# A minibinder against a plant bHLH ACT-like domain

The starting design was a 79-residue minibinder that set a helix and a strand against its target, the ACT-like domain of a plant bHLH transcription factor from Pentapetalae.

Target sequence: MASKLQKRMTLRRKLHVLKTLTNSKSEVKVEKVGEEFLVRVTCKKGQDVLVSILEAFEEMGLNVLQARVSCNYFLNIEAIVKAQDQGIDVREITQAVHKAIGKQDGEGTQIL

Starting binder sequence: DLLEEAREALREQKRELVSQIAYFFARARKQALRRAGVDPEESAEDLEVAEEHAEEVLERDPDSDDFEVDFSEDLFLPQ

The two are predicted to dock like this:
């Protein structure tokens, strides 16, 4: 009984996320856990998005300790990373990941 | 049949994504070992290990577009 309700609520959440991502929107959440960072990304499926995110980690000197890739209508990436250098924080990682995703969505879209 | 063509396209996309993750995780591990001064030859098989792990996950439910693949440093530890 409870699992039936939870399954139905999960489907409604998936539909909402699909509508949001159809509008070229993505979600990036970064959380510091001890000396590590948990990076969670939900976005449209695409070959280059994953490479762009992992290249951004490499450029910032983040070592990927664990990663989970899942796909159920959207690409979901959860990665636990550890910074080689001090001075990297949640905001910098979040901005870099958003920039990496934005490269794929519309590099020539903004001319201001 | 159009349904079967669509399923095959999803399987190919799934394979491609999982291969990219396996490749990058193995590369990230190799770079971390190198920075720590560890002989990179100790990681020569890491890509193969990561790809075999990903392939096992794919074979559990090859027709589903729902999958979850986990990689961790423990994957590369000797028995």
């Amino acid at each position: 009984m409870a699992s039936k309700l939870q399954k139905r609520m999960t489907l409604r959440r998936k539909l909402h996320v699909l509508k949001t991502l159809t509008n070229s929107k993505s979600e990036v959440k970064v959380e510091k856990v001890g000396e590590e960072f948990l990076v969670r990304v939900t976005c449209k499926k695409g070959q280059d998005v994953l490479v762009s995110i992992l290249e951004a980690f490499e450029e910032m000197g983040l070592n990927v300790l664990q990663a989970r890739v899942s796909c159920n209508y959207f690409l979901n990436i959860e990665a636990i990373v550890k910074a080689q250098d001090q001075g990297i924080d949640v905001r910098e990682i979040t901005q870099a990941v958003h920039k990496a995703i934005g490269k794929q969505d519309g590099e020539g879209t903004q001319i201001l | 049949d159009l349904l079967e063509e669509a399923r095959e396209a999803l399987r190919e996309q799934k394979r491609e994504l999982v291969s990219q993750i396996a490749y990058f995780f193995a590369r990230a591990r190799k770079q971390a070992l190198r920075r720590a001064g560890v002989d990179p030859e100790e990681s020569a098989e890491d890509l193969e290990v990561a790809e075999e792990h990903a392939e096992e996950v794919l074979e559990r439910d090859p027709d589903s577009d729902d999958f979850e693949v986990d990689f961790s440093e423990d994957l590369f530890l000797p028995q």

The binder's strand 1 paired with the target strand running from L65 to C71, while its E68 and D70 formed salt bridges with target R68. Helix 1 of the binder laid I21, F24 and F25 against a mostly hydrophobic surface that included target L50, L54, V64 and V69. Polar residues on either side reached target Q47, E58 and N63.

All structures and effects on binding described here were computed by a predictive model, and none was measured. Each trial was compared with the current lead, the best design up to that point. Substitutions always refer to the binder.

## Helix 1 and its polar edges

Trial 1, Q31R/R35E, left the predicted likelihood of binding about the same. In this late part of helix 1, Q31 had hydrogen-bonded to target E58, and R31 bonded to that residue's backbone. Position 35 traded its hydrogen bond with target N63 for one with Q84. Both positions kept a polar partner, which may explain the even result.

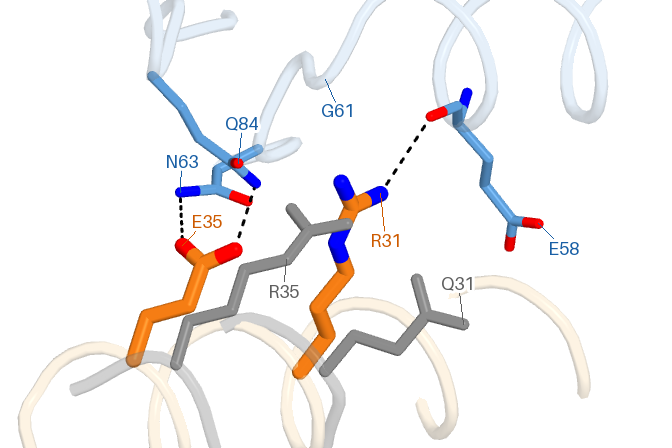
Q31R/R35E near target E58, N63 and Q84, with old side chains in gray, new ones in orange and target residues in blue. Only one of the repeated predictions is pictured each time, with dashes for its possible hydrogen bonds; the text goes by what most predictions agree on, which may be fewer bonds.

Q13W, in trial 2, also made little difference to the model. Q13, earlier in helix 1, had no steady target contact, whereas tryptophan lay against target K45 and C71. The added contact brought no clear benefit, and the starting design remained the current lead.

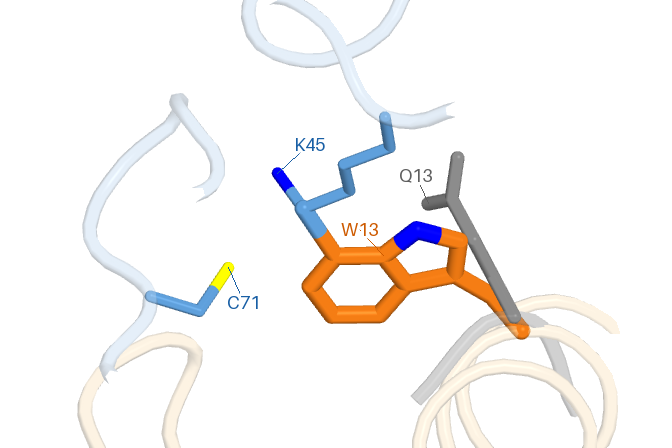
Q13W beside target K45 and C71.

With I21L in trial 3, the design was less likely to bind, by the model. I21 had rested against target L50 and V69, and the leucine variant could not be placed with confidence. Leucine is the same size but branches farther from the backbone, so shape probably mattered here.

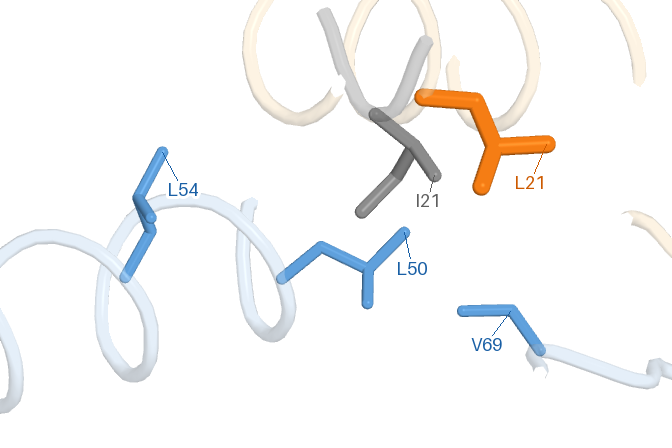
I21L with target L50, L54 and V69.

Trial 4 introduced A28Q, which the model rated more likely to bind. Alanine had touched only target V64. Glutamine kept that contact and hydrogen-bonded to target N63 and the backbone of V64. Its amide plausibly satisfied polar groups along the target strand that a methyl group could not. This variant became the current lead.

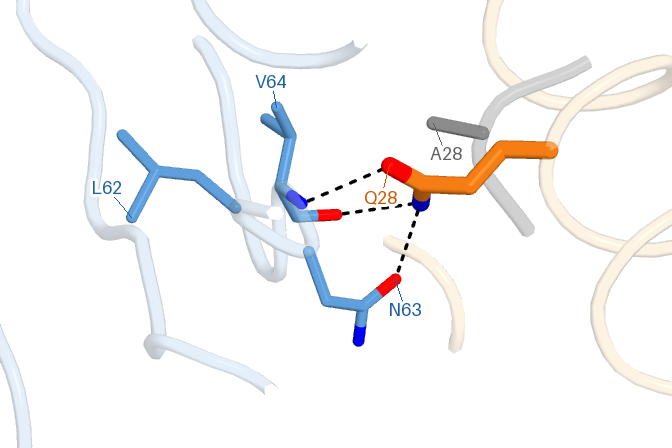
A28Q next to target L62, N63 and V64.

Q13A/I21A, in trial 5, was far less likely to bind, by the model. Q13 had only grazed target K45 and C71, while I21 had supplied hydrophobic contact with L50 and V69. No reliable pose emerged, and this trial alone could not divide the loss between the substitutions.

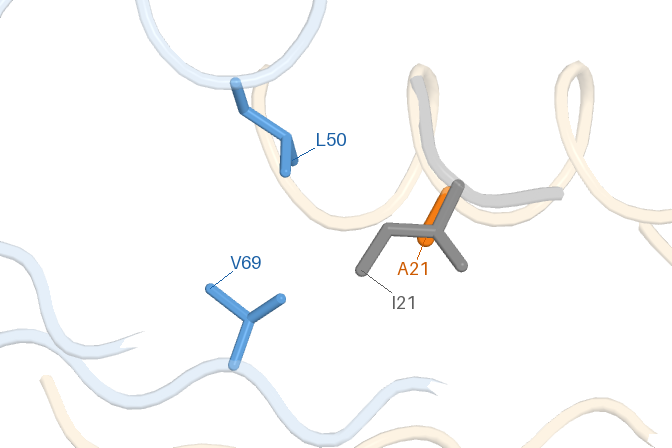
I21A, overlaid on the earlier pose, with target L50 and V69.

Trial 6 took I21A alone, and the predicted chance of binding fell, though less steeply. Alanine hardly reached target L50 and V69, presumably leaving the space underfilled, and binder Q28 lost its hydrogen bond to target N63. The milder drop suggested that Q13A had added to the previous loss.

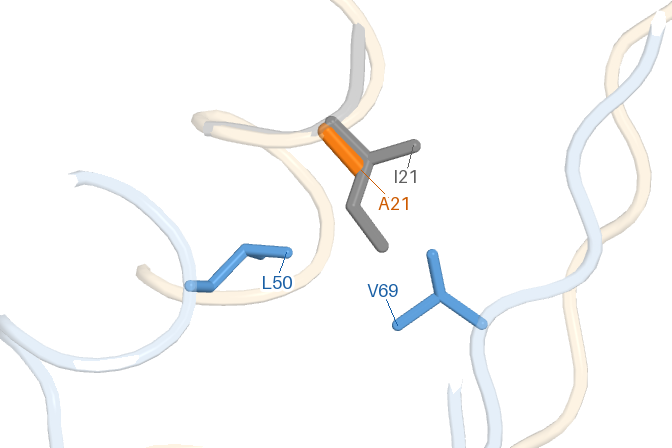
I21A facing target L50 and V69.

## The strand pairing and the helix face beside it

In trial 7, E73K made binding far less likely, by the model. E73, in the loop after strand 1, had leaned on target L65 and shared a backbone hydrogen bond with it. The lysine variant had no dependable pose. Charge reversal was a possible cause, although E73 had shown no salt bridge to account for it.

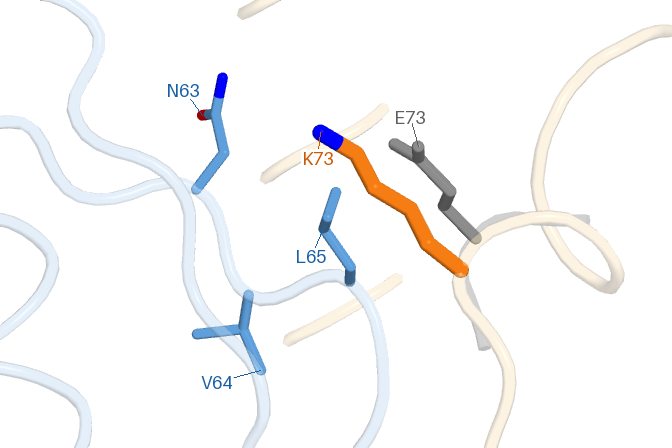
E73K near target N63, V64 and L65.

The model found E73D, in trial 8, about as likely to bind as the current lead. Aspartate retained the backbone bond to target L65 but no longer leaned on that residue. Beside the lysine result, this suggested that an acidic side chain mattered more than its length. The current lead kept E73.

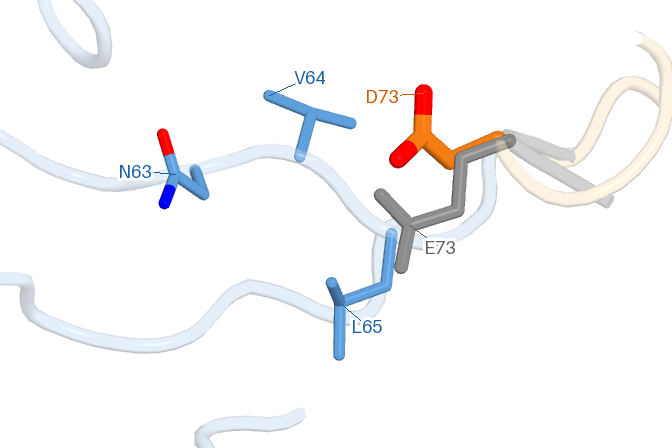
E73D near target N63, V64 and L65.

F25L lowered the modelled likelihood of binding in trial 9. From helix 1, F25 had covered target V64, Q66 and A67, but leucine made no lasting contact. Binder F67 also lost its backbone bond to target C71, and Q28 its bond to N63. The large ring may have helped seat both helix and strand.

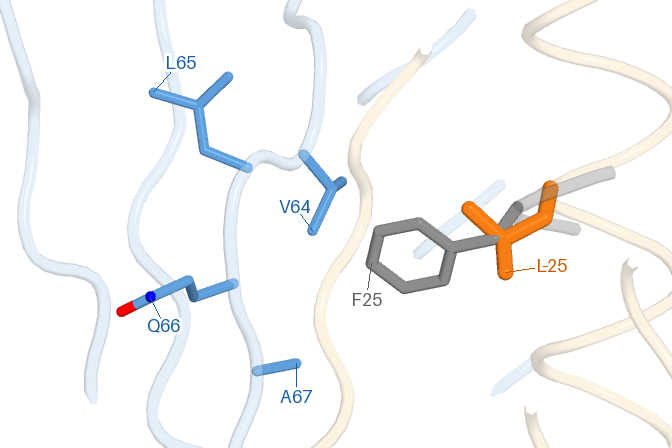
F25L with target V64, L65, Q66 and A67.

For F67M, in trial 10, the predicted chance of binding was essentially unchanged. This strand 1 position kept its backbone hydrogen bond with target C71 while losing the ring's contact there. The ring therefore seemed dispensable when another hydrophobic side chain took its place, though the substitution was not carried forward.

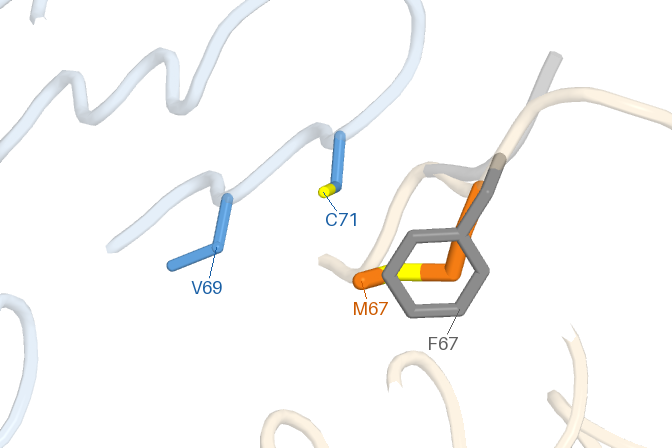
F67M beside target V69 and C71.

## The early turns of helix 1, and helix 2

Trial 11 combined Q13A/H53F and was far less likely to bind, by the model. Q13 had merely brushed target K45 and C71, and H53, in helix 2, had no steady target contact. The variant's placement was uncertain, and the old contacts did not explain the loss. Q13A had now appeared in two sharply poorer pairs, but never alone.

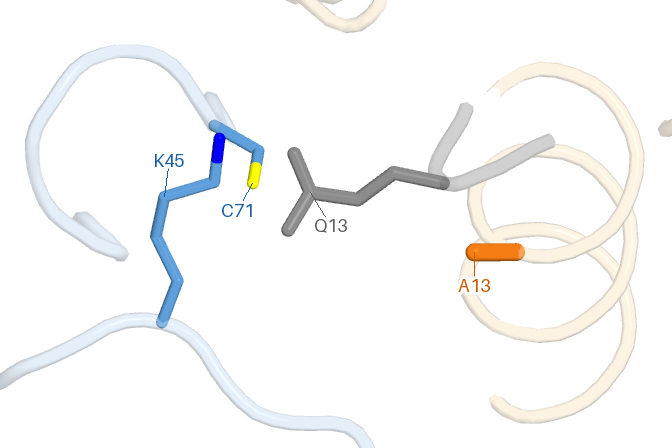
Q13A with target K45 and C71.

With E16R/L17E in trial 12, binding became far more likely, by the model. Position 16 only skimmed target Q47, before and after. L17 had nestled against target L50, C71 and L75, whereas E17 made faint contact with G46 and L50. Farther along helix 1, F24 gained contact with target E58 and R35 hydrogen-bonded to N63, while F25 lost V64 and Q66.

The helix may have settled differently, but the local contacts did not explain so large a gain, and neither substitution was tested separately. The pair joined A28Q in the current lead.

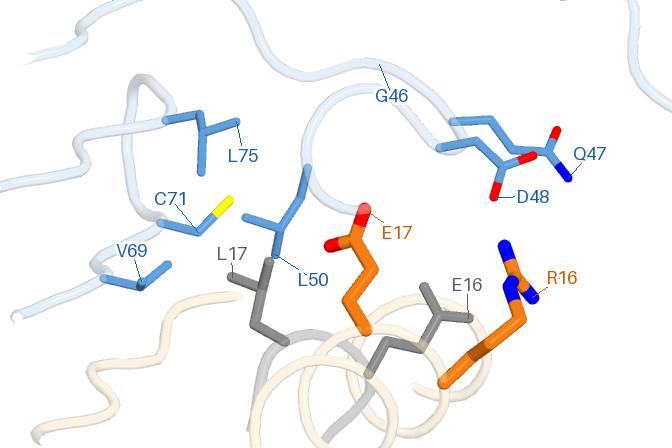
E16R/L17E near target G46, Q47, L50, C71 and L75.

## Contacts along helix 1 and strand 1

A32L, in trial 13, sharply reduced the predicted likelihood of binding. A32 had made no steady target contact from its place on helix 1. Leucine pressed against target N63, while binder R35 lost N63 and bonded to Q84 instead, and F24 lost target E58. The bulky, nonpolar side chain probably crowded a polar spot.

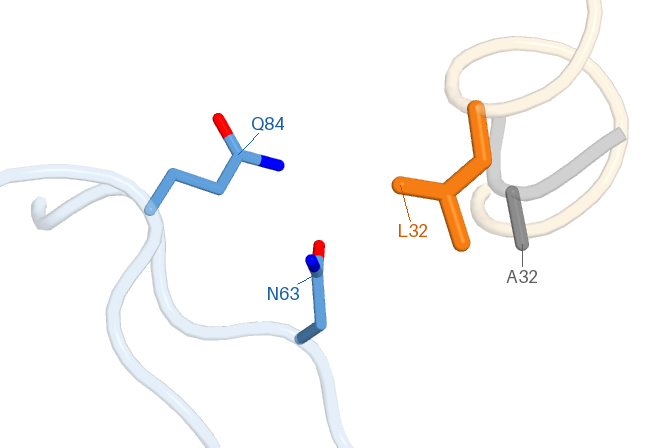
A32L near target N63 and Q84.

Trial 14, F71E/E73D, was much less likely to bind, by the model. F71 had lain against target V64 and L65 and paired with the backbone of A67, and E73 had paired with L65. The variant yielded no trustworthy pose. Since E73D had been tolerated in an earlier lead, a charge on that hydrophobic patch was the likelier cause, though F71E was not isolated.

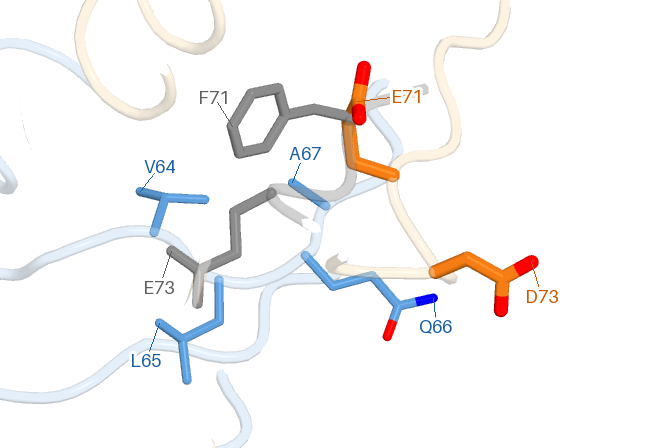
F71E/E73D, overlaid on the earlier pose, along target V64 to A67.

The model judged Q20L far less likely to bind in trial 15. Q20, on helix 1, had sat against target V51, but leucine scarcely touched V51 or Q47, and binder E73 lost its side-chain contact with target L65. Glutamine's longer, polar-tipped chain may have suited this spot better, despite the hydrophobic neighbor.

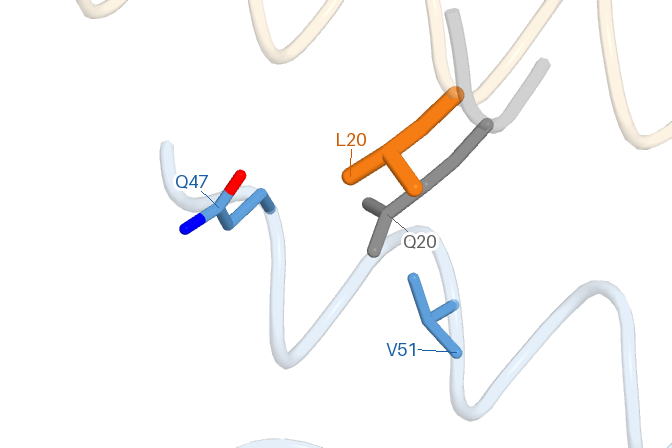
Q20L beside target Q47 and V51.

For Q13H/R35E, in trial 16, the modelled chance of binding dropped steeply. Histidine made fuller contact with target Q47 than Q13 had, and position 35 exchanged its bond with N63 for one with Q84. Binder Q28 and F71 both lost side-chain contact with target V64, and F71 with L65 too. R35E had been part of a neutral pair in the starting design, so the loss could not be assigned to it alone.

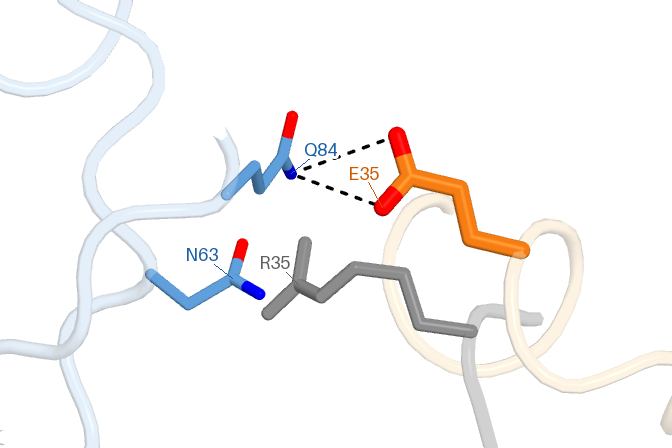
R35E with target N63 and Q84.

Trial 17 paired I21M/F67E, leaving the design far less likely to bind, by the model. Methionine kept target L50 and V69 and added L54. E67 retained the backbone bond to target C71 but lost the side-chain contact, and binder R35 let go of N63. Either an ill-fitting methionine or a new charge on the strand could have been responsible.

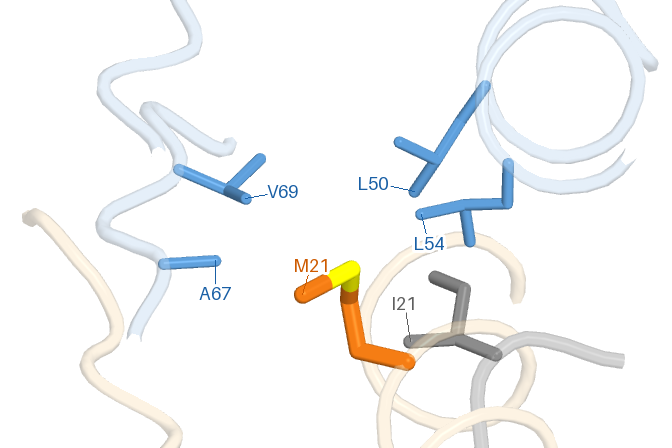
I21M among target L50, L54, A67 and V69.

D70S, in trial 18, hardly moved the predicted likelihood of binding. D70, on strand 1, had formed a salt bridge with target R68, while serine only glanced off A67 and R68. Binder E68 also paired with that arginine in the current lead, which may have made D70 expendable. The substitution was not kept.

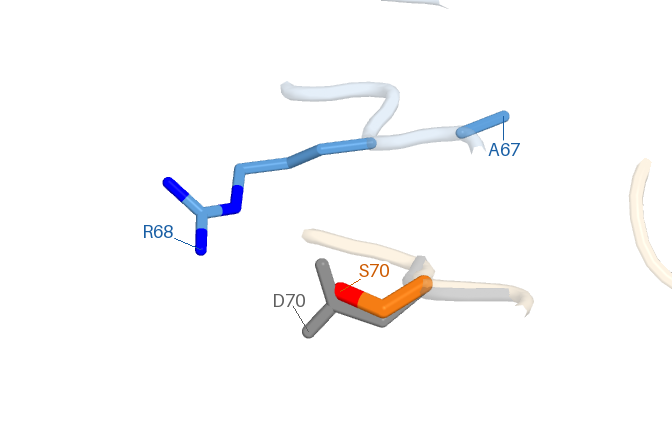
D70S next to target A67 and R68.

## The whole interface

The best design overall came from trial 12 and carried E16R/L17E/A28Q. By the model, it was far more likely to bind than the starting design, and its interface was predicted with confidence.

Final binder sequence: DLLEEAREALREQKRREVSQIAYFFARQRKQALRRAGVDPEESAEDLEVAEEHAEEVLERDPDSDDFEVDFSEDLFLPQ

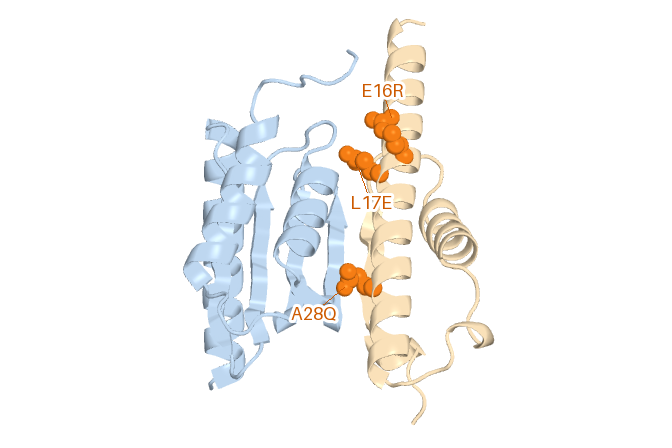
The final complex, with the target in pale blue, the binder in pale orange and side chains that differ from the start as orange spheres.

The predictions favored a strand paired with the target from L65 to C71, through the backbones of binder positions 67, 69, 71 and 73, with a helix covering the adjacent hydrophobic surface. On that helix, they preferred isoleucine at 21 against target L50 and V69, phenylalanine at 25 over A67, and glutamine at 20 beside V51. Binder F24 on target L54 and F71 on V64 and L65 completed the cover, though neither was tested alone.

At the polar edges, the model favored glutamine at 28 bonding to the backbone of target V64, a small residue at 32 that left R35 room to reach N63, an acidic residue at 73, and R16 with E17 as a pair. It tolerated methionine at 67 and serine at 70. It disfavored leucine at 20, 21, 25 or 32, alanine at 21 and lysine at 73, along with pairs that put glutamate at 67 or 71 or alanine at 13.